# Tuning a nanobody against a YlbF family regulator

The target is a YlbF family regulator from Phascolarctobacterium: MNVYDCANELAKALKESHEFKKLQEARVVLKKDAQAEELANDFIKLSSEIELAKYQKQEVDKEKEEKLQKLSSLLSLNPTAMEYLHAFMRFQMMMADITKTINDVVKEAVGE

The starting nanobody, numbered sequentially along its chain: QVQLQESGGGLVQPGGSLRLSCAASGFTFSRYFMYWVRQAPEKGLEWVSTIWPNGIFTYYKDSVKGRFTVSRDNAKNTLYLQMNSLKPEDAAQYYCAREDDDGSAFSYGKYRGQGTQVTVSS

Here is the predicted structure of the unmutated complex.
């Protein structure tokens, strides 16, 4: 079996996965609710900035941390946004596992 | 098989502090949303706190925000709840819960430990 056939089978399996379908469903609902969509997008952006700062061992802006706490409070009251964020996180975790598997092969090939 | 074991409950005076622990086994702890929930005698199960798999993002019921802090140690497969400034209304059986398998947010009905009792008395 050649590498490109395997890649196409992986893409097919990904589209059939529970995580993909759940995220697609949640996205459809989110797009119909502008307030929920804004909350979810703001949370993803702000959380990504905070995660990056902590990964780089930089001080996290206290204003950003306070804003995240306020967003978290609003999110806990918005089921549509929470369902999307939950599904988004689950899908991102699956993608990270797949990426790690592929990256381990790349590292072996280049001697890292 | 999923196993969750809570500990650290007890009797404290109003304004006191307790730290609850939850030892987890039988699943990859670091991949799951975890919850603290509680149940008082005349109430149903009440959500208290959520922590994301990475341990960075946390949510709290408004009545405990600023007093309770959830945390996790993924290397030790342990979930914690630091409870400060305890009030009589916080008295309850506290449960550690793992997210259910259905992929829904705030879904914690399937995997809970036996709980640990928190009593706050005058």
């Amino acid at each position: 079996m050649n590498v490109y056939d395997c890649a196409n089978e992986l893409a097919k399996a990904l589209k059939e996965s529970h995580e993909f379908k759940k995220l697609q469903e949640a996205r459809v609902v989110l797009k119909k609710d502008a307030q929920a969509e804004e909350l979810a997008n703001d949370f993803i952006k702000l959380s990504s900035e905070i995660e990056l700062a902590k990964y780089q061992k930089q001080e996290v802006d206290k204003e950003k941390e306070e804003k995240l706490q306020k967003l978290s409070s609003l999110l806990s009251l918005n089921p549509t946004a929470m369902e999307y964020l939950h599904a988004f996180m689950r899908f991102q975790m699956m993608m990270a596992d797949i990426t790690k598997t592929i990256n381990d092969v790349v590292k072996e090939a280049v001697g890292e | 098989q999923v196993q969750l074991q809570e500990s650290g409950g007890g009797l404290v005076q109003p304004g006191g502090s307790l730290r609850l622990s939850c030892a987890a086994s039988g699943f990859t702890f670091s991949r799951y949303f975890m919850y603290w929930v509680r149940q008082a005698p005349e109430k149903g199960l009440e959500w208290v706190s959520t922590i994301w798999p990475n341990g960075i993002f946390t949510y709290y019921k408004d009545s405990v925000k600023g007093r309770f802090t959830v945390s996790r140690d993924n290397a030790k497969n342990t979930l914690y709840l630091q409870m400060n400034s305890l009030k009589p209304e916080d008295a309850a059986q506290y449960y550690c819960a793992r997210e259910d398998d259905d992929g829904s947010a705030f879904s914690y009905g399937k995997y809970r430990g036996q709980g640990t009792q928190v009593t706050v008395s005058s």

All structures and binding changes here come from a computational model, with nothing measured experimentally.

## Charged contacts in CDR1 and CDR3

Problem: Does R31K strengthen the binder's hold on the target?

Solution: No, predicted binding stays roughly where it was. Like arginine, lysine at this CDR1 position lies against target M93 and forms a salt bridge with target D97, so either positive side chain seems to serve. An added backbone hydrogen bond to target R90 brings no clear benefit, and the parent sequence keeps R31.

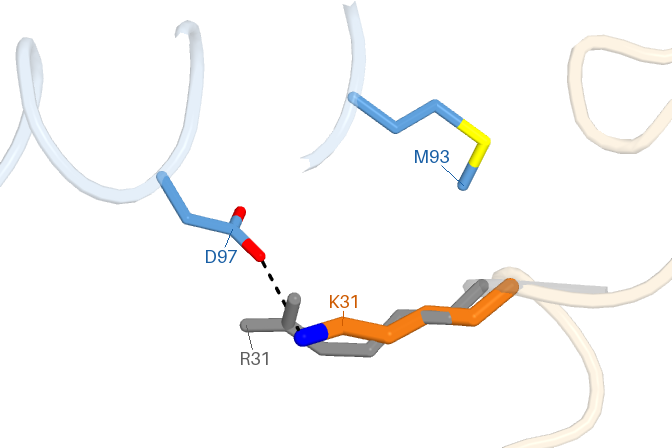
R31K beside target M93 and D97, with the old side chain in gray, the new one in orange and target residues in blue. Here and below, any dashes link polar atoms that lie close in one sampled model; the text follows the consensus of the predictions, so the two can differ.

Problem: Is binding better after E99R, or not?

Solution: It is predicted to be far worse. In CDR3, E99 makes a hydrogen bond to target H86 and a salt bridge with target R90. Reversing its charge plausibly turns attraction into repulsion, although the mutant cannot be placed reliably on the target.

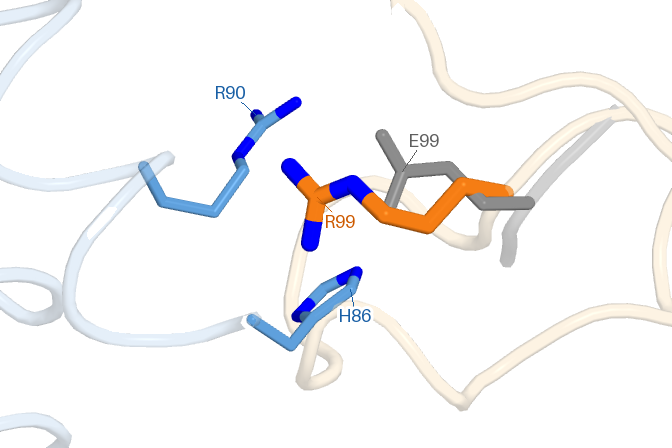
E99R laid onto the parent's pose, with target H86 and R90.

Problem: How does E99P affect recognition of the target?

Solution: Modelled recognition suffers badly, again without a trustworthy pose. Proline cannot replace glutamate's polar bonds and may also distort the loop. Since both a neutral and a positive replacement fare poorly, losing the acidic group is a likely common cause. E99 stays.

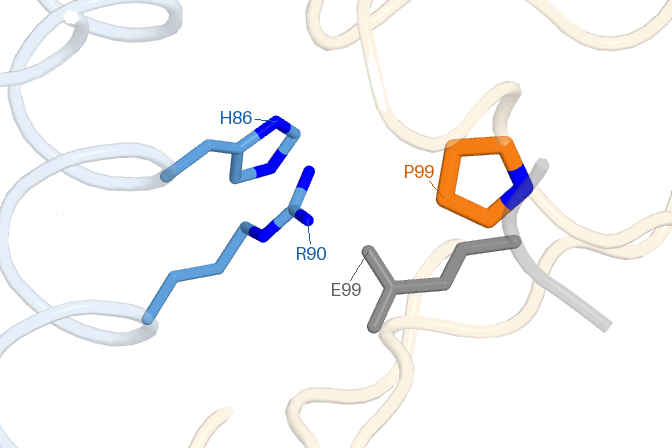
E99P with target H86 and R90.

## Around the edges of the loops

Problem: Would the Y108W mutant lose grip on the target?

Solution: No, its grip is predicted to tighten. Neither ring at this CDR3 position touches the target consistently, but contacts appear elsewhere: binder F33 meets target R90, binder S104 hydrogen-bonds to target E83, and binder F106 reaches target P79. Tryptophan may help indirectly by shaping the loop. Y108W joins the parent sequence.

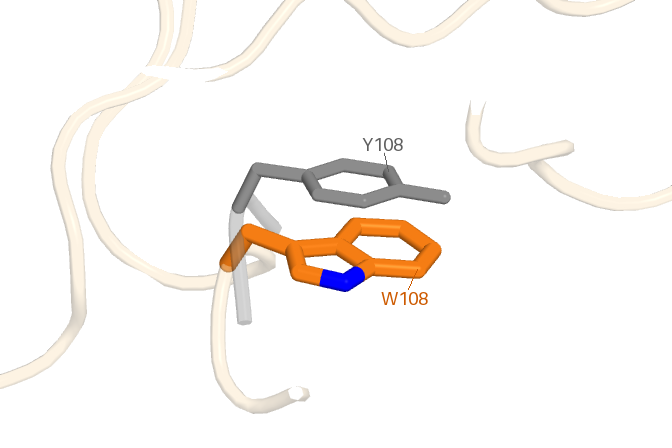
Y108W, with no target residue close enough to draw.

Problem: What happens to predicted affinity with S30I?

Solution: It holds steady. Serine at this CDR1 position only grazes target M93, and isoleucine does no more, so the extra hydrophobic surface apparently goes unused. S30 remains.

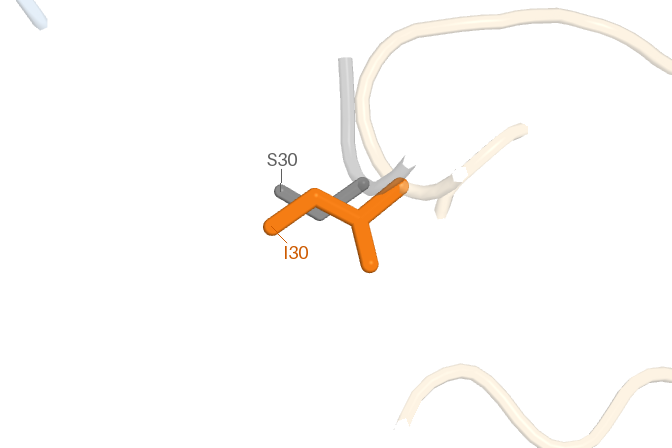
S30I, with no target residue near enough to show.

## CDR2 and the hydrophobic surface

Problem: Does W52M give the binder a stronger hold?

Solution: No, predicted binding weakens. W52 in CDR2 rests against target F43, L85 and M89, while methionine reaches only M89. Binder R31 and F33 also lose their contacts with target R90, and binder S104 loses its bond to target E83. A flexible chain probably cannot cover this patch as a broad ring does, and W52 is retained.

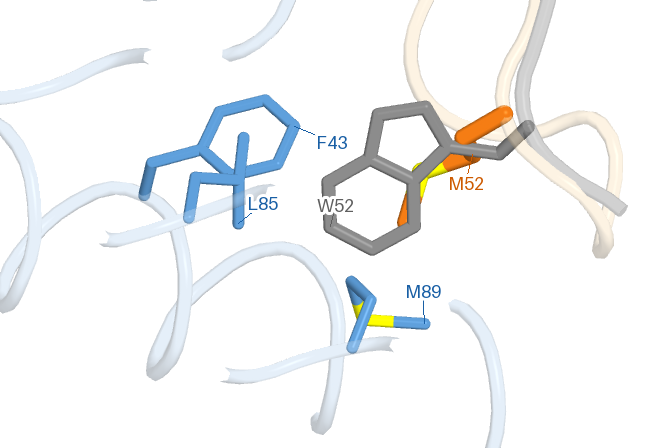
W52M with target F43, L85 and M89.

## CDR3 beside target H18

Problem: Is binding better after D102Y?

Solution: Better, yes, according to the prediction. A backbone hydrogen bond to target H18 gives way to tyrosine packing against that histidine, which suggests a ring suits this spot. Framework K65 also settles against target S73, while binder R31 and F33 lose their contacts with target R90. D102Y is carried forward.

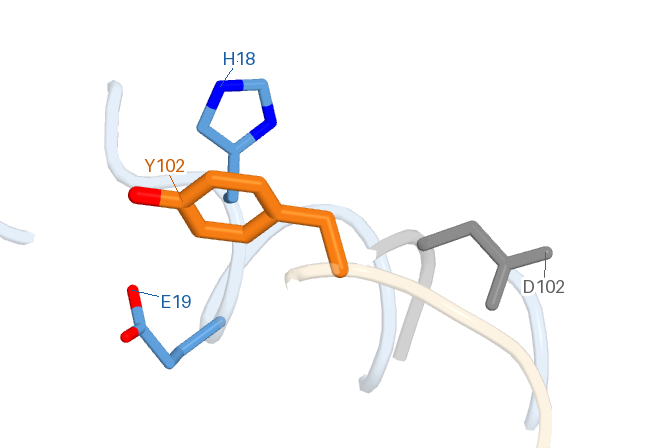
D102Y with target H18 and E19.

## Along CDR2 and CDR1

Problem: What does Y59L do to recognition?

Solution: Computed recognition looks essentially the same. Leucine preserves this CDR2 tyrosine's contacts with target S72, L75 and M82, and binder K65 gains a hydrogen bond to target S73. The site seems to accept hydrophobic bulk without needing a hydroxyl. The mutation is not adopted.

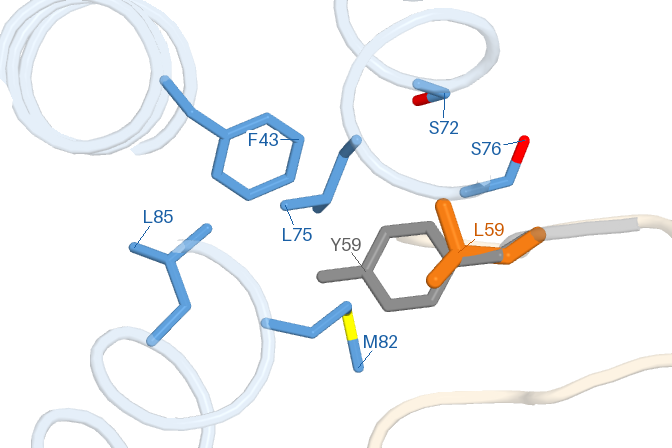
Y59L among target F43, S72, L75, S76, M82 and L85.

Problem: Would S30G loosen the binder's grip?

Solution: No, the expected grip stays about the same. Glycine gives up serine's faint contact with target M93 at no evident cost. With larger and smaller residues both tolerated, this CDR1 side chain appears to contribute little. The parent sequence is unchanged.

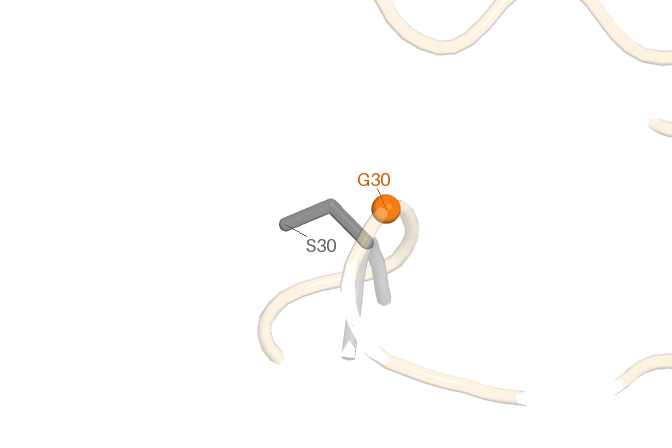
S30G, with no target residue within drawing range.

Problem: How does predicted affinity change with Y59F?

Solution: It rises. Phenylalanine keeps the contacts with target S72, L75 and M82 and adds target F43, while binder F33 regains target R90. Removing the hydroxyl may let the ring sit more snugly in this largely nonpolar site, making a contact that neither tyrosine nor leucine makes. Y59F enters the parent sequence.

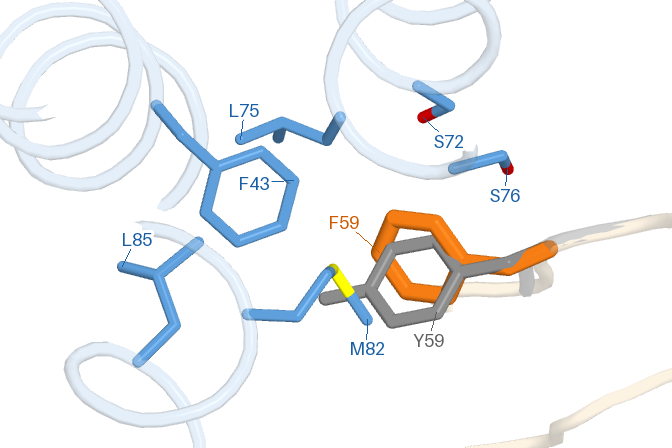
Y59F among target F43, S72, L75, S76, M82 and L85.

Problem: Does F57L strengthen binding?

Solution: No, modelled binding gets much weaker. F57 in CDR2 spans target F43, S47, E51 and L68, but leucine touches only F43. Binder K65 also loses its hydrogen bond to the backbone of target S73. Leucine is hydrophobic too, so the ring's reach and flat shape probably matter. F57 stays.

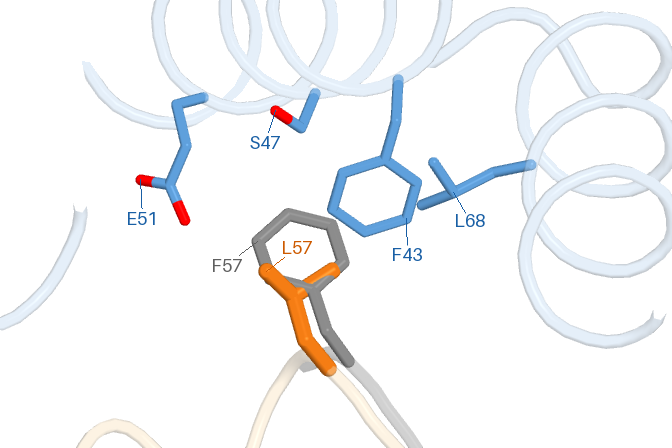
F57L with target F43, S47, E51 and L68.

## The middle of CDR3

Problem: Is binding better with A105I, or not?

Solution: No, it is predicted to be far worse. Isoleucine retains alanine's backbone hydrogen bond to target E83 and its packing against target E83 and H86, and even adds target M82. However, binder F33 loses target R90, and binder K65 loses its bond to the target S73 backbone. The branched side chain may wedge the surfaces apart, and A105 is kept.

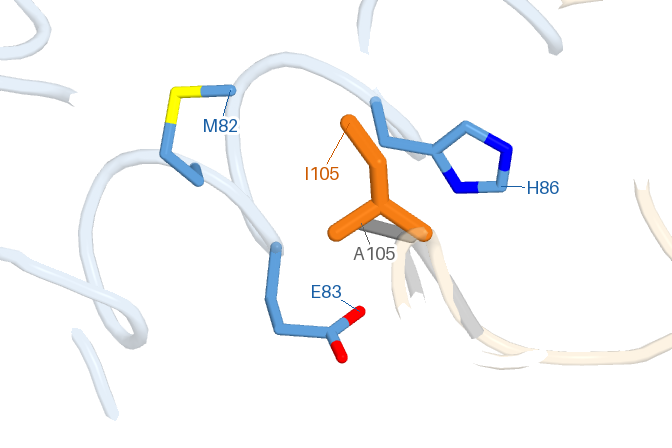
A105I with target M82, E83 and H86.

Problem: How well does the binder recognise the target after Y102H?

Solution: About as well as before, in the model. Histidine lies against target H18 as tyrosine does, supporting the idea that either ring can supply this contact. The parent sequence keeps Y102.

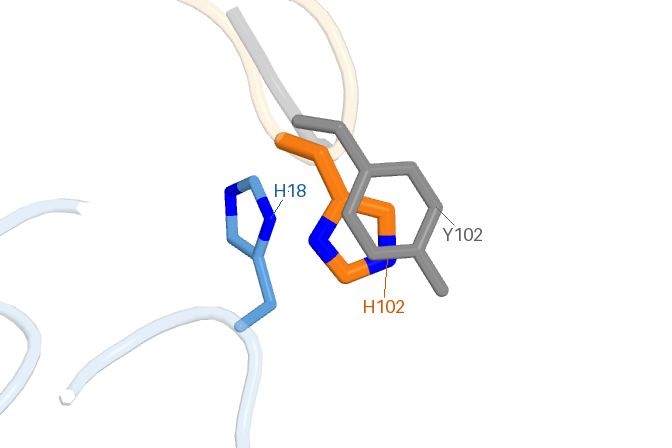
Y102H with target H18.

Problem: If the S104E mutant were made, would it lose grip?

Solution: Yes, its predicted grip loosens sharply. Glutamate gains a salt bridge with target K22, but serine's hydrogen bond to target E83 disappears, as does binder F106's contact with target P79. A longer, negative side chain near the acidic E83 probably costs more than the new bridge repays. S104 remains.

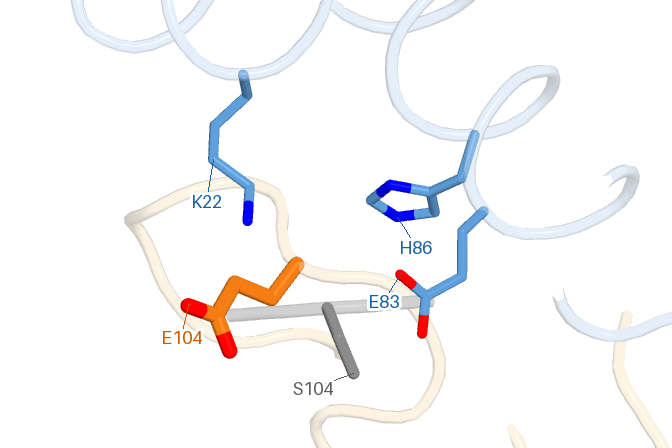
S104E with target K22, E83 and H86.

## Phenylalanines in CDR2 and CDR3

Problem: What change in predicted affinity follows F57V?

Solution: It falls steeply. Valine keeps target F43 but loses target S47, E51 and L68, just as leucine does. Both mutants suggest that a smaller aliphatic side chain cannot span this surface, and F57 is retained.

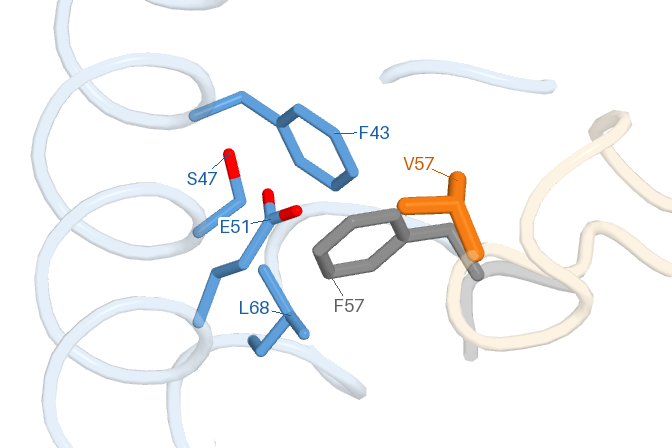
F57V with target F43, S47, E51 and L68.

Problem: Does F106G help the binder hold on?

Solution: No, computed binding is far weaker. F106 in CDR3 covers target P79, M82 and E83, whereas glycine makes no lasting contact. Binder P53 picks up target M89, but binder K65 loses its bond to the target S73 backbone. Removing the ring likely leaves a gap and a floppier loop. F106 stays.

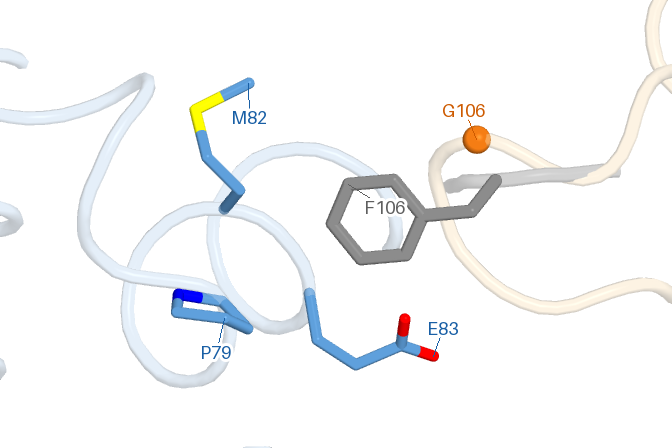
F106G with target P79, M82 and E83.

## The whole interface

The best design combines Y108W/D102Y/Y59F and is predicted to bind far better than the starting nanobody, with a confidently modelled interface.

Its sequence is: QVQLQESGGGLVQPGGSLRLSCAASGFTFSRYFMYWVRQAPEKGLEWVSTIWPNGIFTFYKDSVKGRFTVSRDNAKNTLYLQMNSLKPEDAAQYYCAREDDYGSAFSWGKYRGQGTQVTVSS

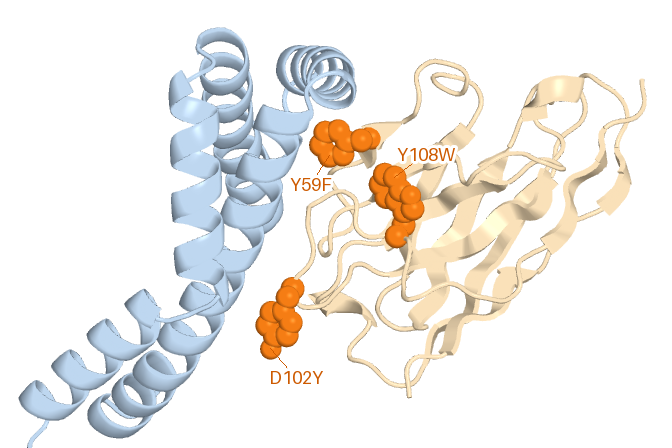
The final complex, with the target in pale blue, the binder in pale orange and the Y59F, D102Y and Y108W side chains as orange spheres.

The predictions favor aromatic coverage of this helical target. Binder W52, F57 and F59 gather around target F43, while binder F33 and F106 cover the stretch from target P79 to R90. A ring at binder position 102 suits target H18, and tryptophan at 108 appears to help without steady contact.

The favored polar contacts pair an acidic binder E99 with target H86 and R90, a small hydrogen-bonding S104 with target E83, and arginine or lysine at binder position 31 with target D97. Binder position 105 fares better as alanine than as isoleucine, while position 30 is tolerant.

The predictions argue against trading the binder's rings at 52, 57 or 106 for smaller side chains, removing the acid at 99, adding one at 104 or crowding 105. They favor broad rings on the hydrophobic patches and small residues where CDR3 passes target E83.